Nanobody mutations against a STAS/SEC14 domain-containing protein from Cytophagales

The target here is a STAS/SEC14 domain-containing protein from Cytophagales, possibly one domain of a longer chain. The binder is a nanobody, and both chains are numbered sequentially, so the nanobody positions don't follow an antibody numbering scheme.

Target sequence: MPVTTINYRNKDIVLVDYTQCKTKEEMIDTIRLTAQVFKATPGKILTLSDFTGTFGSKEFMDESKKLSVEIFRAKTEKAAVIGITGVKKVLLKSFNAFSINKIPFETKEEALEYLVAE
Starting nanobody sequence: EVQLVESGGGLVQPGGSLRLSCAASGRISSLNVMGWYRQAPGKGRELVAGIDAGSGFTGYADSVKGRFTISRDNAKNTLYLQMNSLRPEDTAVYYCAFEEPDDSPKNLKEKEYWGQGTLVTVSS

All the structures and effects on binding below were computed with a structure prediction model and its scoring of the interface, not measured. Whether any of these designs really binds is unknown.

In the starting design, the nanobody sat over a target helix running from about Val87 to Phe98, plus nearby loops. Phe57 in CDR2 reached the greasy patch around target Met61, Leu91 and Phe95, and also touched Ser94. Framework residues Tyr37 and Leu47 lay against target Val87, with Leu47 also touching Val90. In CDR1, Leu31 and Val33 met target Phe55, and Val33 also touched Val87 and Lys88. Asp52 and Ser55 in CDR2 worked around target Gly56. In CDR3, Glu99 hydrogen-bonded to the backbone of target Val87, Pro101 touched Phe55, Leu108 touched Thr52, and Glu110 paired its charge with target Lys88 while hydrogen-bonding to Thr85.

The first design carried a single CDR3 mutation, Asp103Arg. It was superior to the starting sequence by the score and became the parent sequence. Neither the old acidic side chain nor the new basic one had a steady partner on the target, and the only gain seen was Glu110 now touching target Phe55. The swap reversed a charge, but the contacts don't explain why that was predicted to help.

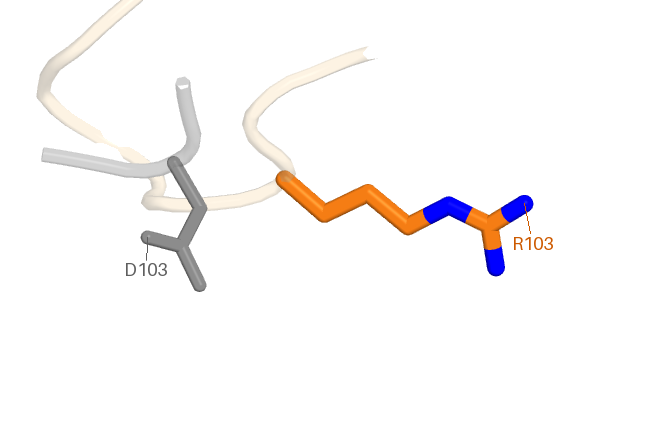
Close-up of Asp103Arg, with the old side chain in gray and the new one in orange; the target's residues would be blue, but none is close enough to be drawn. Each close-up shows one of several predicted models, with close polar atoms joined by dashes; some don't hold up in repeat predictions, and the text doesn't count them.

The next design combined Asn32Tyr in CDR1 with Glu99His in CDR3. The pair was predicted to be harmful, so the parent sequence stayed as it was. Asn32 had only grazed target Phe55, while Glu99 had rested on Gly86 and Val87 and hydrogen-bonded to the backbone of Val87. Neither new side chain could be placed reliably. Losing the Glu99 hydrogen bond may have contributed, but the two mutations weren't separated.

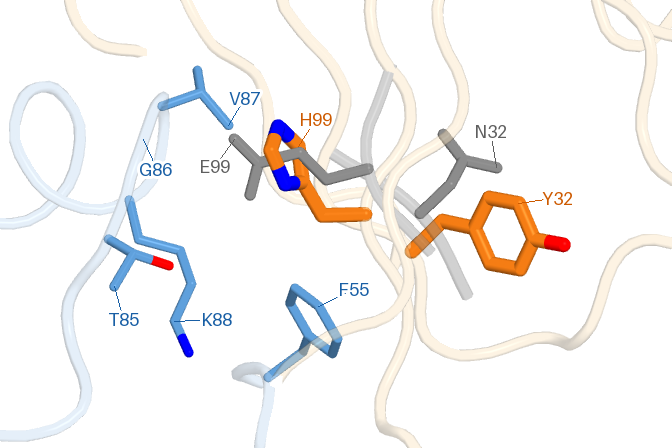
Close-up of Asn32Tyr and Glu99His with target Phe55, Thr85, Gly86, Val87 and Lys88.

Then came Phe57Trp in CDR2 together with Glu110Trp in CDR3. This design was inferior to the parent by the score. Trp57 stayed among greasy target residues, touching Met61, Leu91 and Phe95 but no longer Ser94 or Phe98. Trp110 gave up the salt bridge with Lys88 and the hydrogen bond to the backbone of Gly53, and instead touched Thr85 and Lys88, with a hydrogen bond to Thr85. Tryptophan is bulkier than either original residue, which may have been a poor fit, but the contacts don't settle which change mattered.

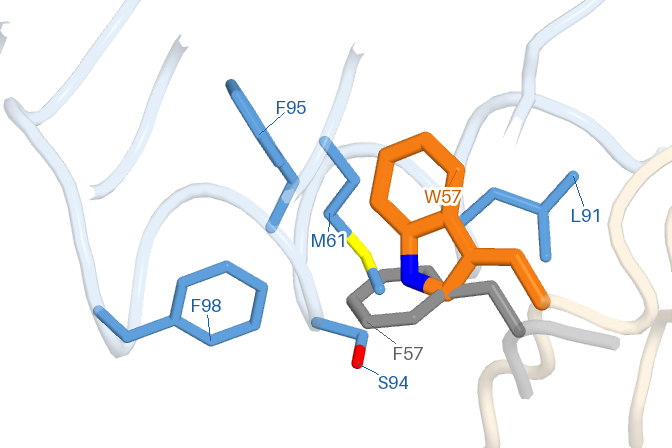
Close-up of Phe57Trp with target Met61, Leu91, Ser94, Phe95 and Phe98.

Another CDR3 pair, Leu108Tyr and Glu110Gln, was predicted to be harmless, scoring about the same as the parent sequence, which was kept. Position 108 made only light contact near target Thr19 and Gly53 before and after. Gln110 lost the negative charge, and with it the salt bridge, yet still touched Phe55 and hydrogen-bonded to Lys88. One inference is that a polar side chain at 110 can largely stand in for a charged one.

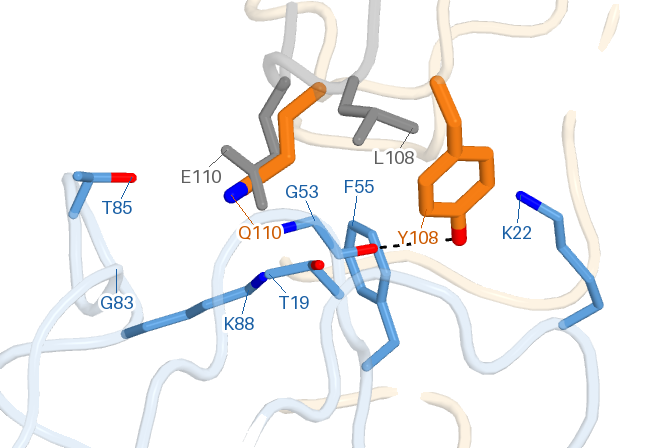
Close-up of Leu108Tyr and Glu110Gln with target Thr19, Lys22, Gly53, Phe55, Gly83, Thr85 and Lys88.

Asn32Asp in CDR1 and Pro101Thr in CDR3 were tested together. The combination was expected to reduce affinity, and the parent sequence didn't change. Asn32 had brushed target Phe55 and Pro101 had sat against the same ring; neither replacement had a dependable position. Threonine is more polar than proline, so it may suit an aromatic neighbor less well, though Asn32Asp could equally share the blame.

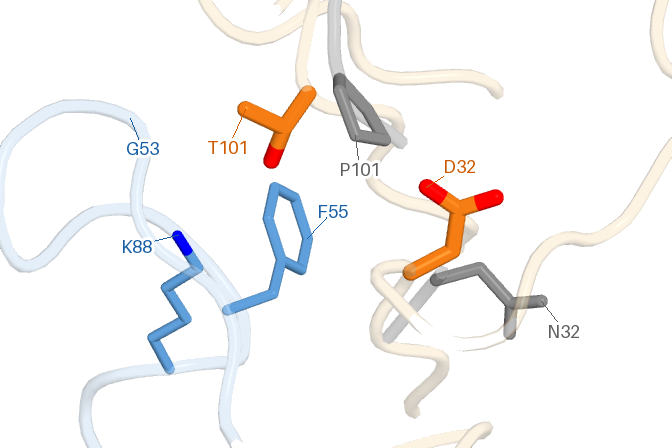
Close-up of Asn32Asp and Pro101Thr, with the variant laid onto the earlier design's pose, and target Gly53, Phe55 and Lys88.

Two CDR2 mutations followed, Asp52Pro and Ser55Leu. The result was far inferior by the score, so the parent stood. Asp52 had made light contact with target Phe55, Gly56 and Leu91, and Ser55 had rested on Gly56 and Ser57. The new side chains weren't placed with confidence. Both changes replaced a polar side chain with a nonpolar one, which plausibly suits this loop poorly, but their separate costs are unknown.

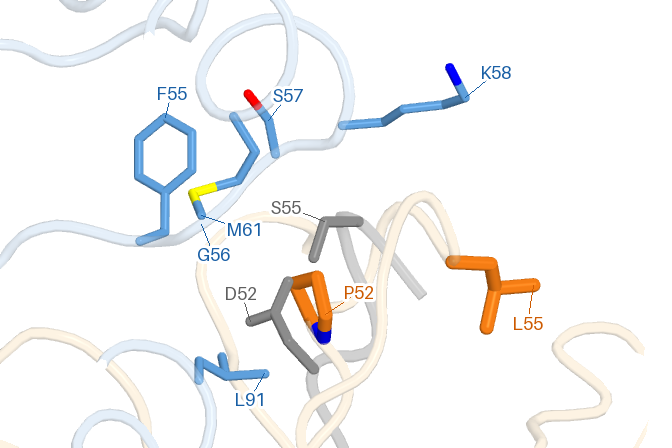
Close-up of Asp52Pro and Ser55Leu with target Phe55, Gly56, Ser57, Lys58, Met61 and Leu91.

Gly54Arg, also in CDR2, was tried alone. It was predicted to be harmful, and the parent sequence was retained. Gly54 had lightly touched target Gly56, Ser57 and Lys58, whereas the arginine had no trustworthy placement. Arginine is much larger than glycine and carries the same charge as Lys58, so crowding or repulsion is possible in this background, but the model doesn't show either clearly.

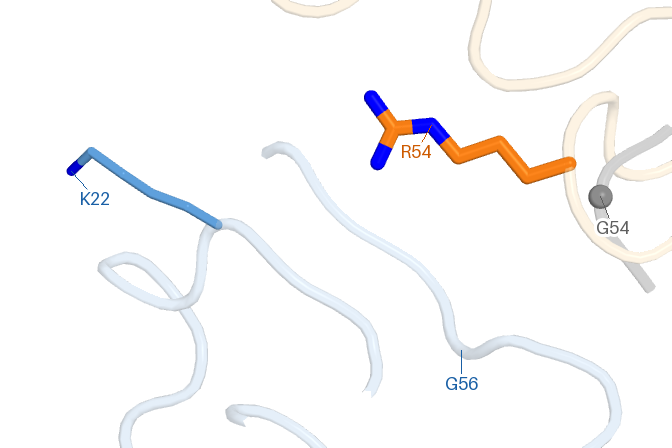
Close-up of Gly54Arg with target Lys22 and Gly56.

The next design paired Val33Ala in CDR1 with Glu99Gln in CDR3. It was superior by the score and became the new parent sequence. Ala33 kept its contact with target Val87 but lost those with Phe55, Lys88 and Leu91. Gln99 still hydrogen-bonded to the backbone of Val87 and added one to the backbone of Thr85. An uncharged amide can keep the hydrogen bonding without a negative charge, which may have helped; how much came from the smaller residue at 33 can't be said.

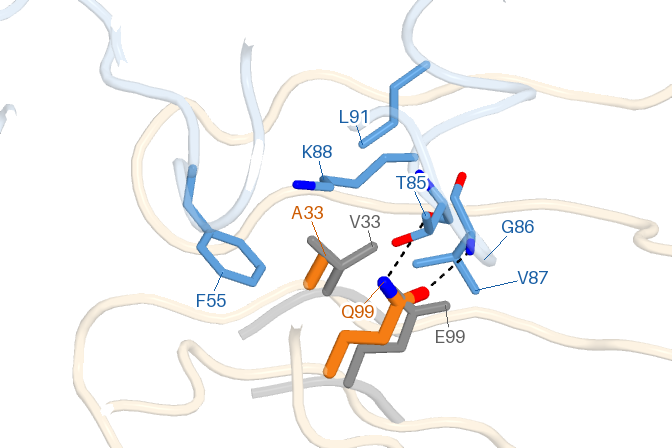
Close-up of Val33Ala and Glu99Gln with target Phe55, Thr85, Gly86, Val87, Lys88 and Leu91.

Ala33Leu and Gly35Ser, both in CDR1, were then added to that parent. The pair was predicted to be strongly harmful and wasn't carried forward. Ala33 had rested on target Val87, and Gly35 had lightly touched it. With the mutations, neither contact could be modelled reliably. Both new side chains are larger than the ones they replaced, so crowding close to Val87 is a reasonable suspicion.

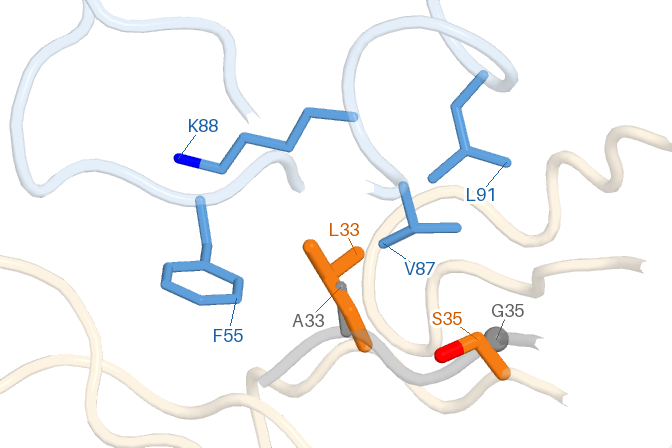
Close-up of Ala33Leu and Gly35Ser with target Phe55, Val87, Lys88 and Leu91.

Gly50Gln and Gly59Asp placed two polar side chains in CDR2. This design was far inferior by the score, leaving the parent in place. Gly50 had lain close to target Val87, Val90 and Leu91, and Gly59 close to Val90, Leu91 and Ser94. Neither replacement settled into a dependable pose. Adding bulk and polarity beside mostly greasy residues probably didn't help, though the pair hides which glycine mattered more.

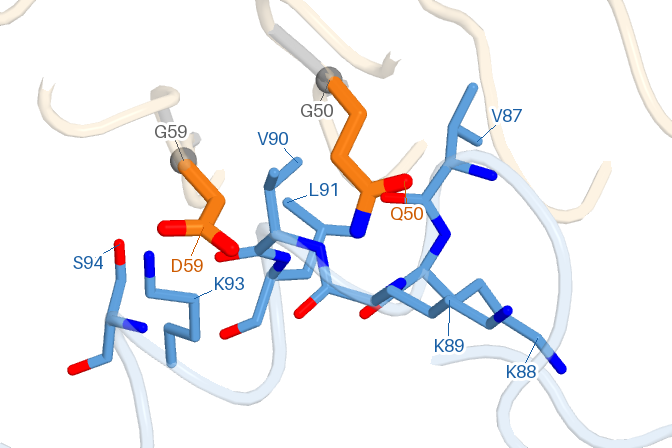
Close-up of Gly50Gln and Gly59Asp, with the variant laid onto the earlier design's pose, and target Val87, Lys88, Lys89, Val90, Leu91, Lys93 and Ser94.

Asp52Ser and Phe57Tyr, again in CDR2, came next. Together they were expected to reduce affinity, and the parent was kept. Ser52 made the same sort of light contact as Asp52. Tyr57 touched target Met61, Leu91 and Ser94 and hydrogen-bonded to the backbone of Phe95, where Phe57 had touched Ser94 and Phe95. Those gains on paper don't explain the drop. Tyrosine's extra polar group in a greasy pocket may carry a cost, but the loss of charge at 52 is tangled up with it.

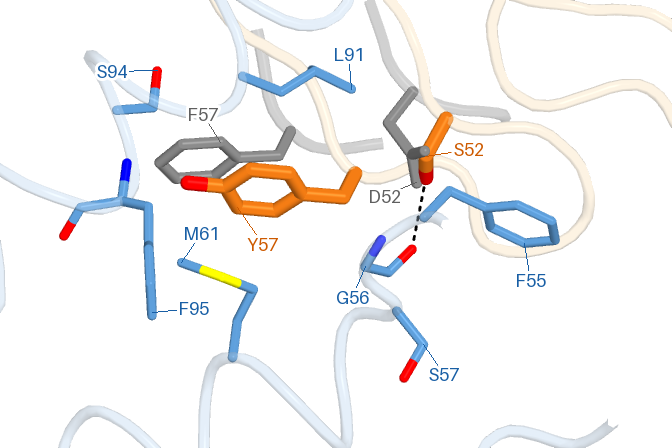
Close-up of Asp52Ser and Phe57Tyr with target Phe55, Gly56, Ser57, Met61, Leu91, Ser94 and Phe95.

Ser55Thr in CDR2 was combined with Gln99Ala in CDR3. The design was inferior to the parent sequence by the score. Thr55 still sat on the loop, touching target Gly56 and Ser57 rather than Ser57 and Lys58. Ala99 only skimmed Val87 and lost both hydrogen bonds to the target backbone, although nanobody Glu112 picked up one to Val87. Alanine's side chain can't hydrogen-bond, which probably counted against it, but Ser55Thr can't be cleared.

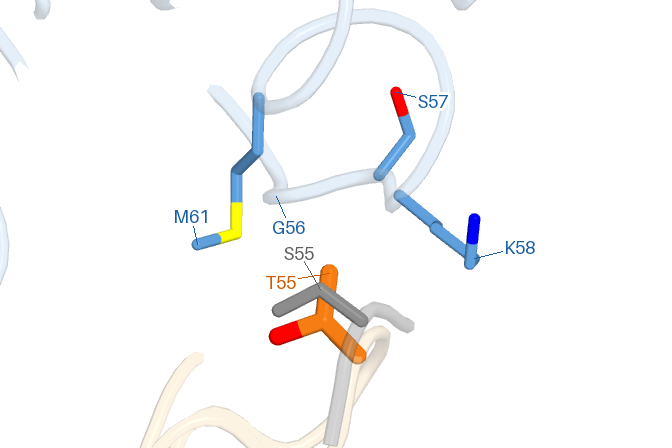
Close-up of Ser55Thr with target Gly56, Ser57, Lys58 and Met61.

Gly35Leu in CDR1 and Gly50Asp in CDR2 revisited two glycines. The outcome was predicted to be strongly harmful, so nothing was carried forward. Both glycines had made light contact with target Val87, and Gly50 also with Val90 and Leu91; neither new side chain was placed with confidence. As with the earlier changes at these positions, lack of room is the simplest inference.

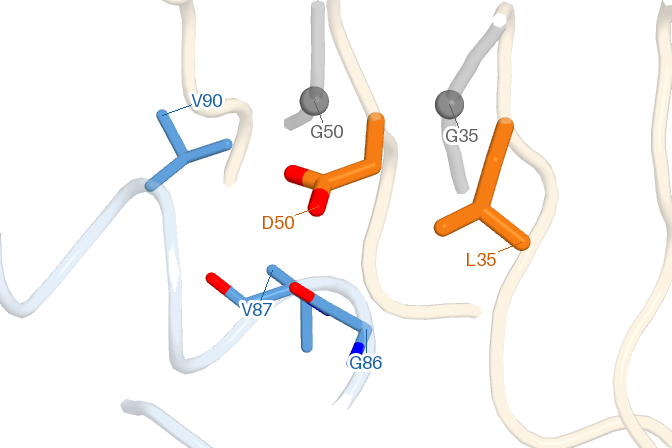
Close-up of Gly35Leu and Gly50Asp with target Gly86, Val87 and Val90.

Ser30Gly in CDR1 was tested alone and was predicted to be harmless, with a score about equal to the parent's, which was kept. Ser30 had no steady contact with the target, and Gly30 only grazed Phe55. With so little at stake in either version, a neutral result is unsurprising.

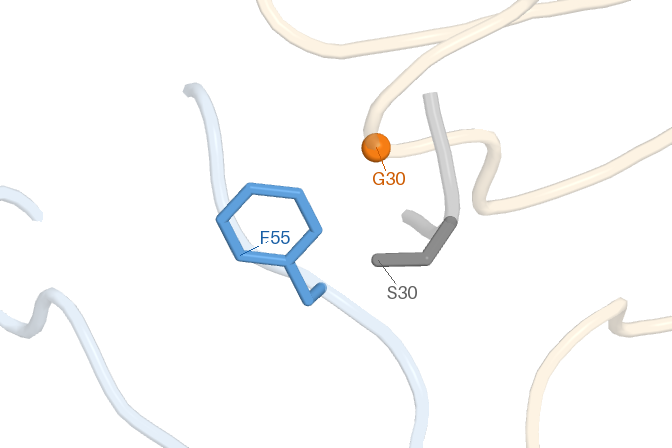
Close-up of Ser30Gly with target Phe55.

Gly54Arg returned, this time alongside Pro101Ile in CDR3. The pair was far superior by the score and became the parent sequence. Arg54 now lay against target Phe55, and Ile101 touched Gly53 and Thr54 as well as Phe55, the only one of these Pro101 had reached. Gln99 lost its hydrogen bond to the backbone of Val87. Isoleucine's greasy side chain suits an aromatic neighbor, which may be part of the gain. Gly54Arg had scored worse alone, but in an older parent, so the credit can't be divided.

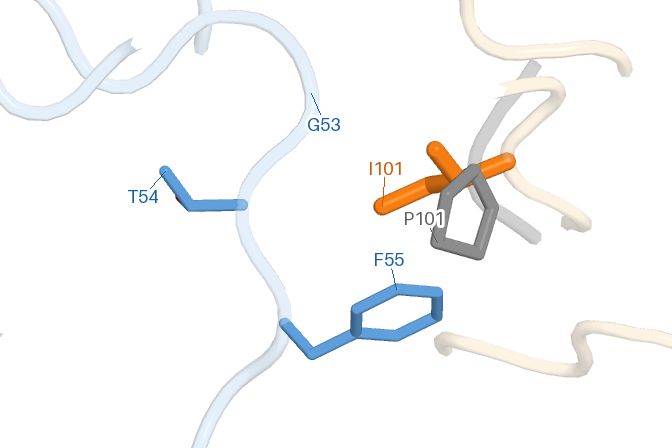
Close-up of Pro101Ile with target Gly53, Thr54 and Phe55.

Thr58Val in CDR2 and Glu110Leu in CDR3 were then tried on that parent. They were predicted to be strongly harmful, and the parent sequence stood. Val58, like Thr58, made only light contact with target Leu91. Leu110 touched Thr52 but lost the hydrogen bond Glu110 had made to the backbone of Gly53. Leucine can't replace that bond, a plausible part of the loss, though Thr58Val was present too.

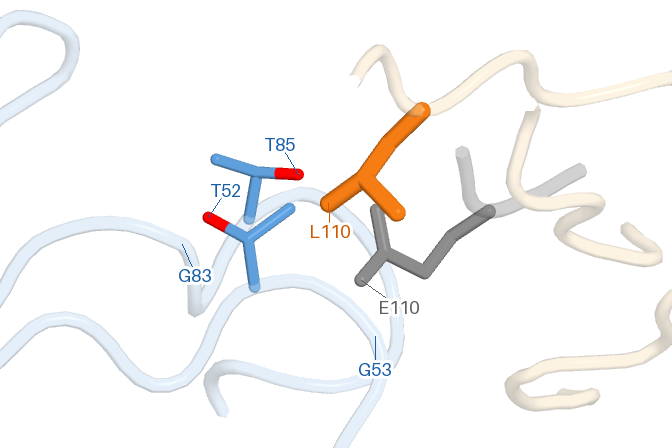
Close-up of Glu110Leu with target Thr52, Gly53, Gly83 and Thr85.

That left the Gly54Arg and Pro101Ile design as the best overall. It carried Val33Ala, Gly54Arg, Glu99Gln, Pro101Ile and Asp103Arg, and was far superior to the starting sequence by the score.

Best nanobody sequence: EVQLVESGGGLVQPGGSLRLSCAASGRISSLNAMGWYRQAPGKGRELVAGIDARSGFTGYADSVKGRFTISRDNAKNTLYLQMNSLRPEDTAVYYCAFQEIDRSPKNLKEKEYWGQGTLVTVSS

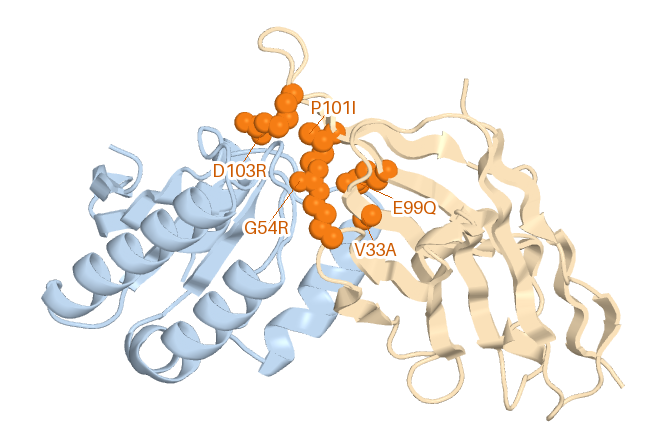
The whole final complex, with the target in pale blue, the nanobody in pale orange, and the side chains that differ from the start as orange spheres.

The final interface was modelled with confidence, and it shows what this target appears to want. Its Phe55 was covered by nanobody Ser30, Asn32, Arg54, Ile101 and Arg103. At 101, the predictions favored a greasy isoleucine; threonine appeared only in a worse pair. Arginine at 103 was the one beneficial change tested alone, and in the final model it hydrogen-bonded to the backbone of target Gly53. Arginine at 54 was favored only together with Ile101 in the later background.

The greasy patch around target Met61, Leu91, Phe95 and Phe98 was filled by Phe57. The predictions favored keeping that phenylalanine, since the tryptophan and tyrosine versions both fell in worse designs, each with a second mutation. Near target Val87, Tyr37 and Leu47 provided framework contacts, and a small alanine at 33 looked better than leucine, though each was tried only in a pair. Glycines at 35, 50 and 59 are best left alone, because every design that enlarged them scored far worse, always in pairs.

For hydrogen bonds to the target backbone, the predictions favored glutamine at 99 over histidine or alanine, and a polar residue at 110, where glutamate and glutamine scored alike while designs with tryptophan or leucine did worse. Ser55 and Asp52 are also safer unchanged, though no mutation there was tested alone. At the edge, Asp62 formed a salt bridge with target Lys93, so an acidic residue makes sense there, but no alternative was tried.